# Shaping a nanobody interface against Arsenophonus Cro

The target was Cro, a DNA-binding transcriptional regulator from Arsenophonus, and the sequence used may represent a single domain. All structures and binding outcomes here were predicted computationally, not measured.

Target sequence: MYKSYVIKYFNSAAALARTLNINRASISTWNEIIPEKRALQIERITAGALTYDPALYIKSPFTQNKSSKTEYCNKETNIGLAKCENF

The binder was a 123-residue nanobody, numbered sequentially along its chain rather than by an antibody scheme.

Starting design: QVQLQESGGGLVQPGGSLRLSCAASGDTSHIFTMGWYRQAPGHQRELVAVKIYDFGPHYTESVKGRFTISRDNARKMVYLQMNSLKPEDTAVYYCNAITIYYDGGDLEVYKYWGQGTQVTVSS

Modelled complex:
């Protein structure tokens, strides 16, 4: 997920920082490819309007074999960053 | 706890229009995103449209220009205006809400679903 695109989507770095509940200074330190944790959070809260692309991140345990092991809820309980929702 | 109730589904001829409504109730103060998904028989549930807080709406490609999402934050309502309906739009349409919380400094995300409303587009 590219920093310039995300900032444009949220209209400003300040609005993005408020949405994620982080300091704007933290966003200033980001590379053009934003931190993977933040990309996943942004995808979830935007319902996929902004997408997490695993190919942008050097290491993904589920790249290429995701169709055989789709474990989104299980992975999120393992990392504790977001919770599974009701279906 | 958020509860969602859809209305406005039905049977319509190709080229017709329907307006779906969804009312949110319960603990609605942390709703960030509201929108619509749909599921046709034998298919996975797919995103149709979302309205993300004060930011622009997002649509799946197949409905752009035909469907319009709008949101009334004061009434905790979301609407889907569906024009130029096609048989391919036949599905159960689910209202969705996404809540965000900042407790403990970390972002917590929860999703809620309605029971769905049937939309059938047939001659």
């Amino acid at each position: 997920m590219y920093k310039s695109y995300v900032i444009k989507y949220f209209n400003s770095a300040a609005a993005l920082a408020r949405t994620l509940n982080i300091n704007r200074a933290s966003i200033s330190t980001w590379n053009e490819i934003i931190p993977e944790k933040r990309a996943l959070q942004i995808e979830r809260i935007t319902a996929g309007a902004l997408t997490y692309d695993p190919a942008l991140y050097i290491k993904s345990p589920f790249t290429q074999n995701k169709s055989s092991k789709t474990e989104y809820c299980n992975k999120e309980t393992n990392i504790g960053l977001a919770k599974c929702e009701n279906f | 706890q958020v509860q969602l109730q859809e209305s406005g589904g039905g049977l319509v001829q190709p080229g017709g229009s329907l307006r779906l409504s969804c009312a949110a109730s319960g603990d609605t103060s942390h709703i960030f995103t509201m929108g619509w998904y749909r599921q046709a028989p034998g298919h996975q549930r797919e995103l149709v449209a979302v309205k993300i807080y004060d930011f622009g709406p997002h649509y799946t490609e197949s409905v752009k220009g035909r469907f319009t999402i709008s949101r009334d934050n004061a009434r905790k309502m979301v609407y889907l205006q569906m024009n130029s309906l096609k048989p391919e739009d036949t599905a159960v349409y689910y209202c969705n809400a996404i809540t965000i919380y900042y407790d403990g400094g970390d972002l917590e995300v929860y999703k809620y679903w309605g029971q769905g409303t049937q939309v059938t587009v047939s001659s």

The site on Cro was largely helical, including Y9, F10, T19, L20, K37, Q41, R44, I45 and T46, with loops contributing N21, A47 and A49. In the starting model, side chains from the nanobody's CDR1 and CDR3 gathered around Cro I45, while CDR2 lay against Cro Y9, F10, T46 and A49. All mutations below were in the nanobody.

## 1. F32H/T33I

In CDR1, F32 rested against Cro T19 and I45, and T33 hydrogen-bonded to the backbone of that same isoleucine. The variant was disfavored by the calculation and could not be placed reliably. Histidine is more polar than phenylalanine and isoleucine lacks threonine's hydroxyl, so either mutation could have loosened the hold on I45.

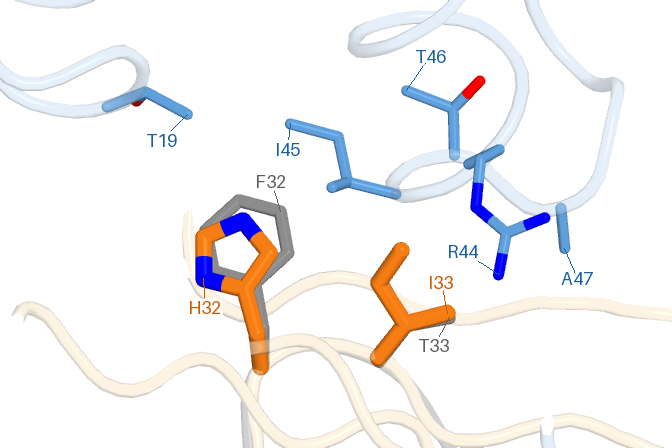
F32H/T33I laid onto the earlier pose near Cro T19 and I45, with old side chains gray, new ones orange and target residues blue. Only one of the repeated predictions is pictured each time, with dashes for its possible hydrogen bonds; a bond that most other predictions lack is treated as absent in the text.

## 2. F32G/I100N

F32 and the CDR3 residue I100 both made nonpolar contact with Cro I45. Predicted binding was weaker, with no dependable pose. Removing a ring and making its neighbor polar probably left I45 poorly covered.

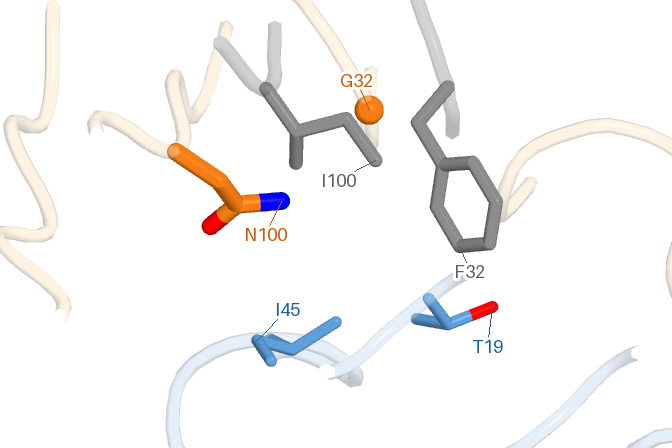
F32G/I100N beside Cro T19 and I45.

## 3. V109I/K111A

In CDR3, V109 touched Cro I45, while K111 only grazed Cro R44 and E85. Predicted binding was essentially unchanged, and the starting design was kept. In a shifted pose, I109 reached Cro Q41, R44 and I45, and A111 brushed Cro A82. Nanobody Y37 gained a hydrogen bond to the Cro A47 backbone and L107 met Cro L20, yet the added contacts brought no clear advantage.

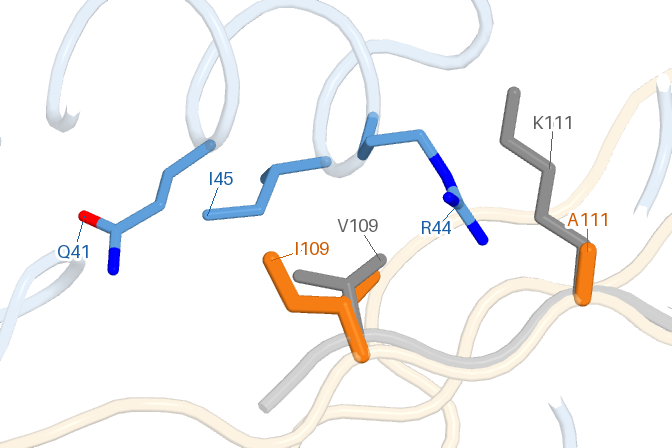
V109I/K111A near Cro Q41, R44 and I45, with the old binder laid onto the new pose.

## 4. I52Q/V109E

I52 in CDR2 lay against Cro Y9 and T46, and V109 against Cro I45. The modelled interface deteriorated, leaving the pose uncertain. Both mutations put polar groups at hydrophobic contacts, where shedding water would probably be costly.

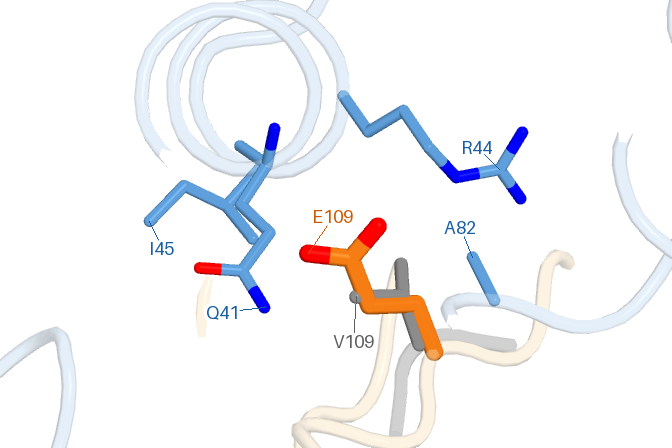
V109E laid onto the earlier pose near Cro Q41, R44 and I45.

## 5. I52P/K111D

This variant changed I52, the contact with Cro Y9 and T46, together with K111 at the fringe of Cro R44. It was predicted to bind more tightly and became the best design so far. P52 retained the T46 contact, nanobody F55 now reached Y9, and D111 formed a salt bridge with R44. Swapping a like charge for an opposite one beside arginine plausibly helped, and proline may have steadied CDR2, but the effects were not separated.

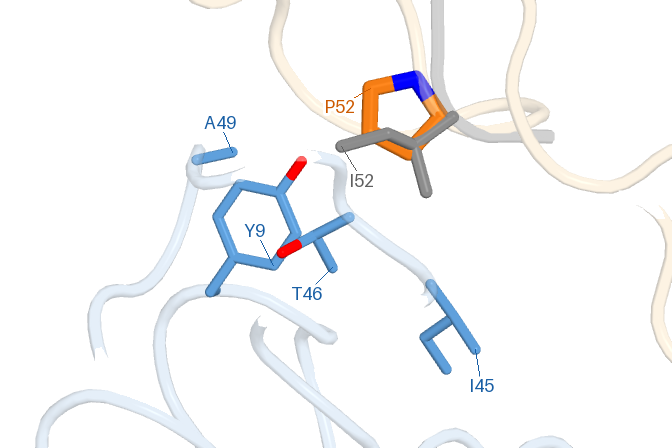
I52P among Cro Y9, I45, T46 and A49.

## 6. I100Q/L107V

Within CDR3, I100 covered Cro I45, and L107 leaned on Cro L20 and Q41. Predicted binding was much weaker, and no trustworthy pose emerged. An amide may be a poor partner for I45, and valine may be too short to replace the leucine.

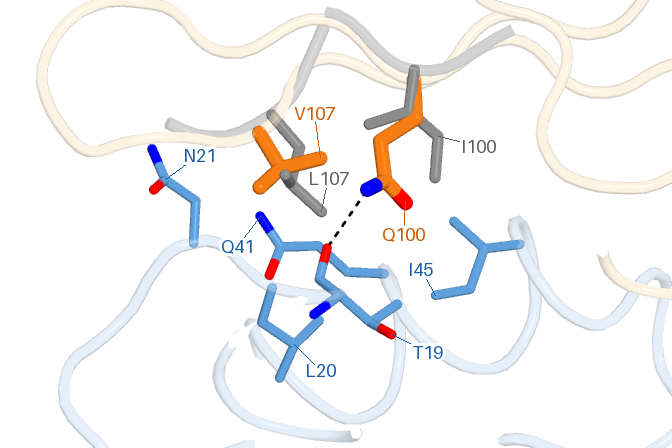
I100Q/L107V near Cro L20, Q41 and I45.

## 7. P52L/D111K

P52 sat against Cro T46, and D111 paired with Cro R44. The calculation strongly disfavored this variant. L52 touched more of the target, spanning Y9, F10 and T46, but K111 merely skimmed R44. The lost salt bridge is a likely cause, although losing proline's rigidity could also have mattered.

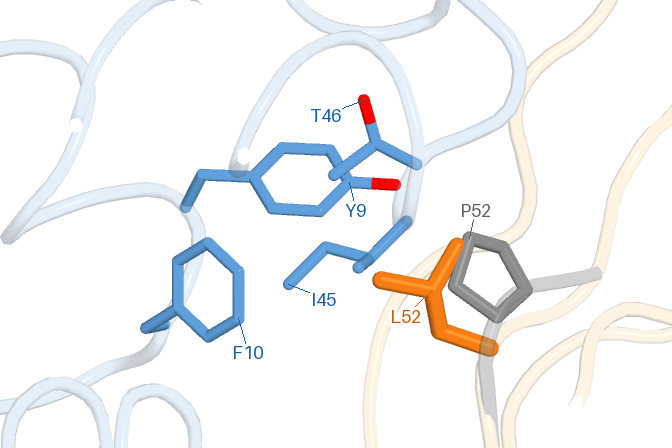
P52L among Cro Y9, F10, I45 and T46.

## 8. H58D/Y102P

H58 in CDR2 contacted Cro A49, while Y102 in CDR3 lay over Cro T19 and N21 and hydrogen-bonded to the T19 backbone. The variant was predicted to bind more weakly. D58 kept A49 and added a hydrogen bond to Cro Y9, but P102 held only N21, and nanobody L107 lost Cro Q41. The losses in CDR3 may have outweighed the new bond.

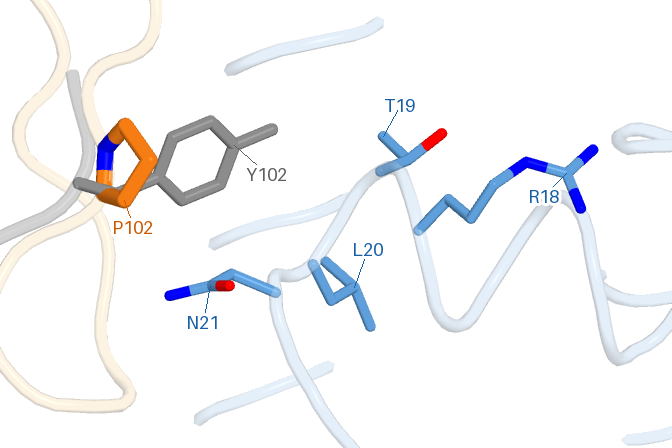
Y102P beside Cro T19, L20 and N21.

## 9. P52G/Y102F

Here the mutations replaced P52, next to Cro T46, and Y102, with its bond to the Cro T19 backbone. The modelled interface deteriorated sharply, and the nanobody had no well-defined position. Glycine could have loosened CDR2, while phenylalanine keeps the ring but lacks a hydroxyl for hydrogen bonding. Either might explain the result.

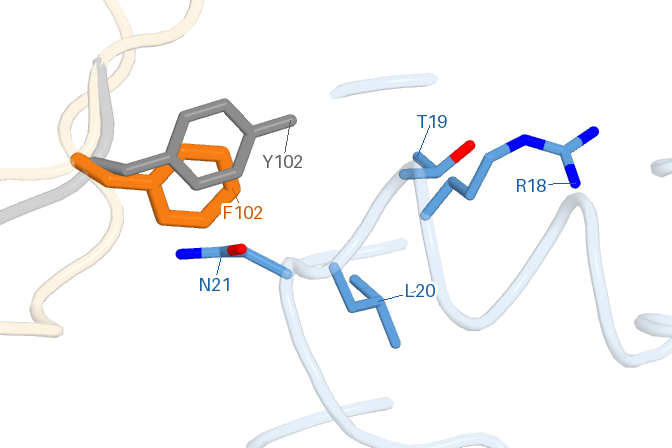
Y102F beside Cro T19, L20 and N21.

## 10. I98M/Y102N

I98 in CDR3 rested on Cro A47, and Y102 on Cro T19 and N21. This pair was heavily disfavored by the calculation, with no reliable pose. Asparagine can hydrogen-bond but lacks tyrosine's reach and flat surface, and flexible methionine may have fitted less snugly against A47.

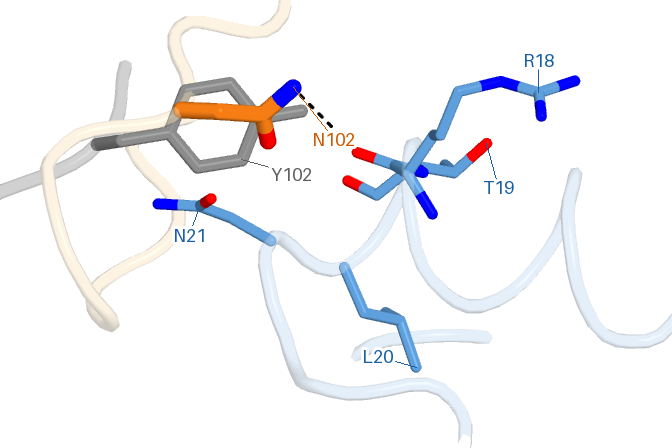
Y102N near Cro R18, T19 and N21.

## 11. F55Y/D111Q

F55 in CDR2 met the aromatic pair Y9 and F10 of Cro, and D111 formed the salt bridge to Cro R44. Predicted binding was far weaker, and the pose was unresolved. Glutamine cannot supply the negative charge, and the added hydroxyl at 55 may have been hard to accommodate.

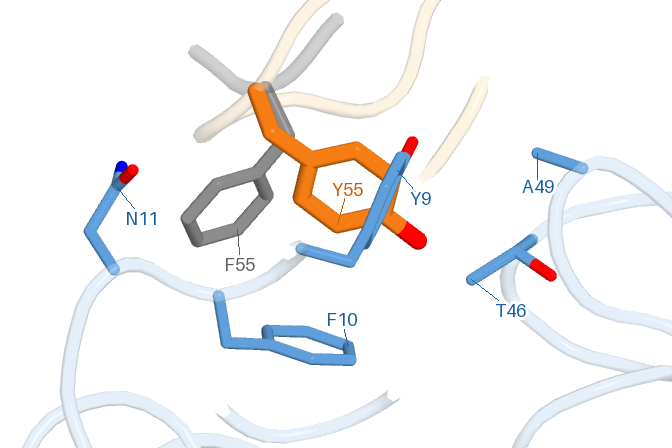
F55Y laid onto the earlier pose near Cro Y9 and F10.

## 12. G56R/V109I

G56 in CDR2 made a backbone hydrogen bond to Cro Y9, and V109 now contacted both Cro R44 and I45. The modelled interface improved, making this the best design so far. The pose shifted, with R56 keeping the backbone bond and laying its side chain against Y9, while I109 kept valine's partners. Arginine suits an aromatic neighbor and may have supplied the gain. V109I had brought no clear benefit in variant 3, but that was with different accompanying residues, so it could have contributed here.

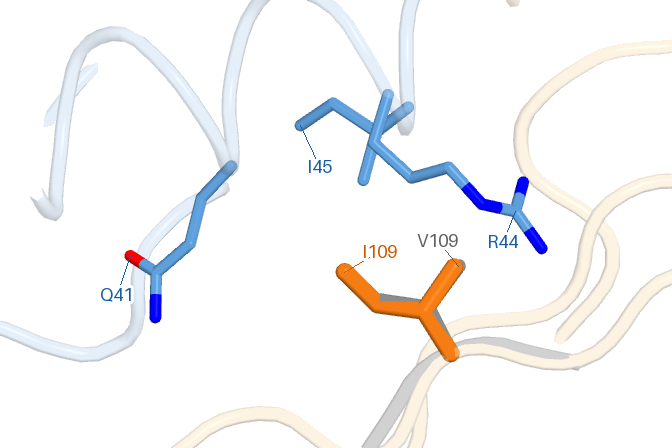
V109I near Cro Q41, R44 and I45, with the old binder laid onto the new pose.

## 13. P52I/D111E

P52 still touched Cro T46, and D111 still paired with Cro R44. The variant was predicted to bind much more weakly. I52 contacted Cro Y9 and T46, but the pose moved, E111 found no stable partner, and nanobody R56 lost its backbone bond to Y9. Keeping the negative charge was not enough in this combination: glutamate may have been too long, or isoleucine may have displaced CDR2.

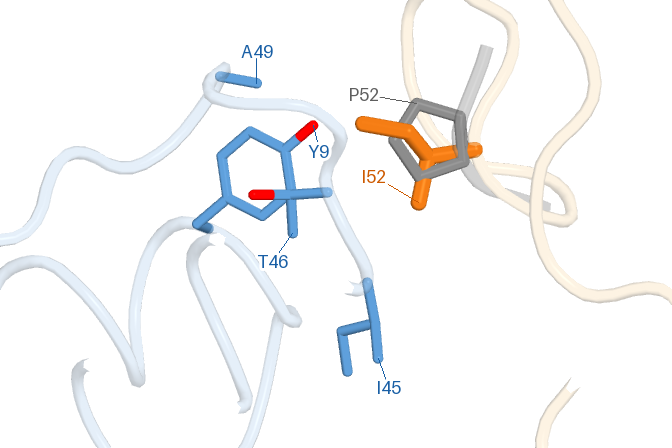
P52I among Cro Y9, I45, T46 and A49.

## 14. T33I/Y112I

T33 hydrogen-bonded to the Cro I45 backbone, whereas Y112 in CDR3 had no persistent contact with the target. The calculation disfavored the pair by a wide margin and gave no credible pose. As in variant 1, losing the threonine hydroxyl is a plausible cause, though Y112 may have supported the nanobody's own loop.

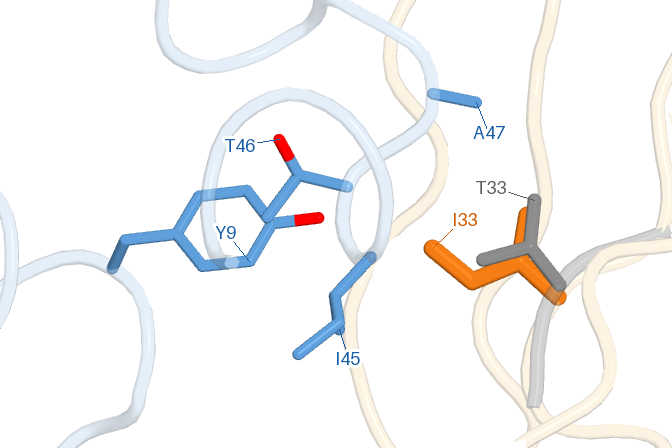
T33I beside Cro I45, T46 and A47.

## 15. F32Y/Y110R

F32 lay against Cro T19 and I45, and Y110 in CDR3 made only glancing contact with Cro R44. The modelled interface deteriorated greatly, with no settled placement. A hydroxyl at 32 may not suit that largely nonpolar spot, and arginine at 110 could have repelled R44.

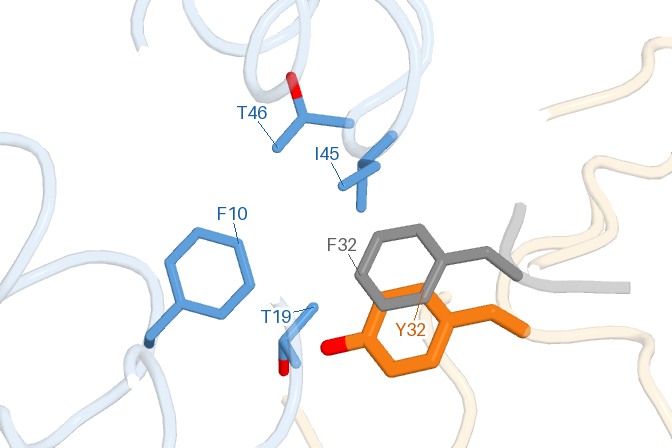
F32Y near Cro F10, T19 and I45.

## 16. I100L/D106E

I100 covered Cro I45, while D106 in CDR3 formed a salt bridge with Cro K37 and a hydrogen bond with Cro Q41. Predicted binding stayed about the same, so variant 12 was retained. L100 preserved the I45 contact, but E106 made no lasting one. This suggests that leucine serves at 100 and that the polar contacts at 106 are dispensable, unless opposing effects cancelled.

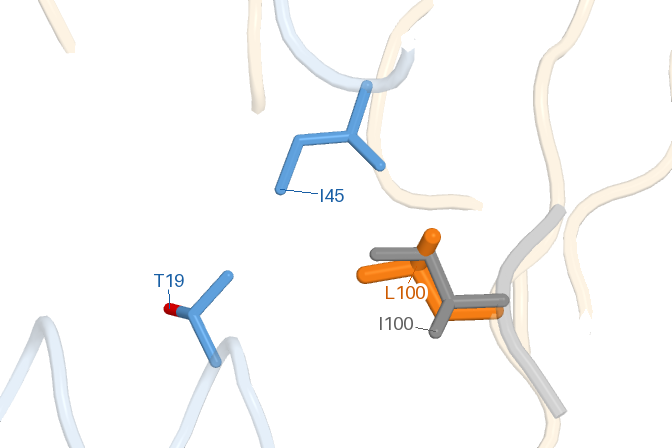
I100L beside Cro T19 and I45.

## The final design

The best design overall was variant 12, carrying I52P, G56R, V109I and K111D. Its predicted binding was much stronger than that of the starting design, although the modelled interface was only moderately certain.

Final design: QVQLQESGGGLVQPGGSLRLSCAASGDTSHIFTMGWYRQAPGHQRELVAVKPYDFRPHYTESVKGRFTISRDNARKMVYLQMNSLKPEDTAVYYCNAITIYYDGGDLEIYDYWGQGTQVTVSS

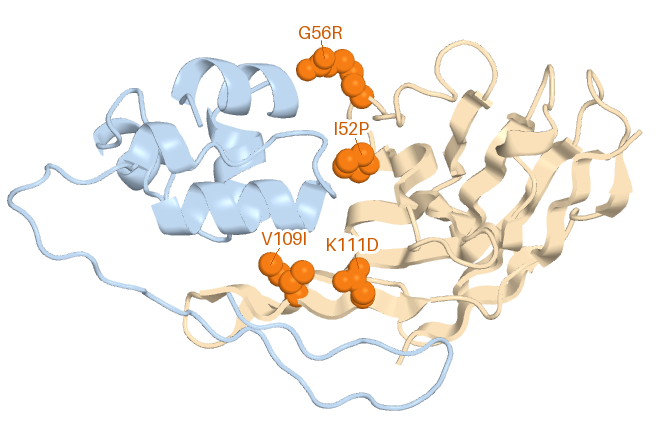
The final complex, with Cro pale blue, the nanobody pale orange and the side chains that differ from the start as orange spheres.

## What Cro wants from a binder

Because mutations always came in pairs, preferences at single positions remain inferences. The predictions favored hydrophobic cover around Cro I45, from phenylalanine at nanobody position 32, isoleucine or leucine at 100, and isoleucine or valine at 109. They also favored keeping T33 and Y102 for their bonds to the target backbone, I98 against Cro A47, and L107 against Cro L20 and Q41.

In CDR2, the favored arrangement put proline at 52 against Cro T46, phenylalanine at 55 against Cro Y9 and F10, and arginine at 56 along Y9. Opposite Cro R44, the favored designs carried aspartate at 111, whereas the salt bridge to Cro K37 appeared less important.

The calculations argued against polar replacements around Cro I45, positive charge near Cro R44, and giving up the backbone hydrogen bonds. Even conservative swaps such as F32Y, F55Y, Y102F and D111E appeared in strongly disfavored variants, and touching more of the target did not by itself bring stronger predicted binding.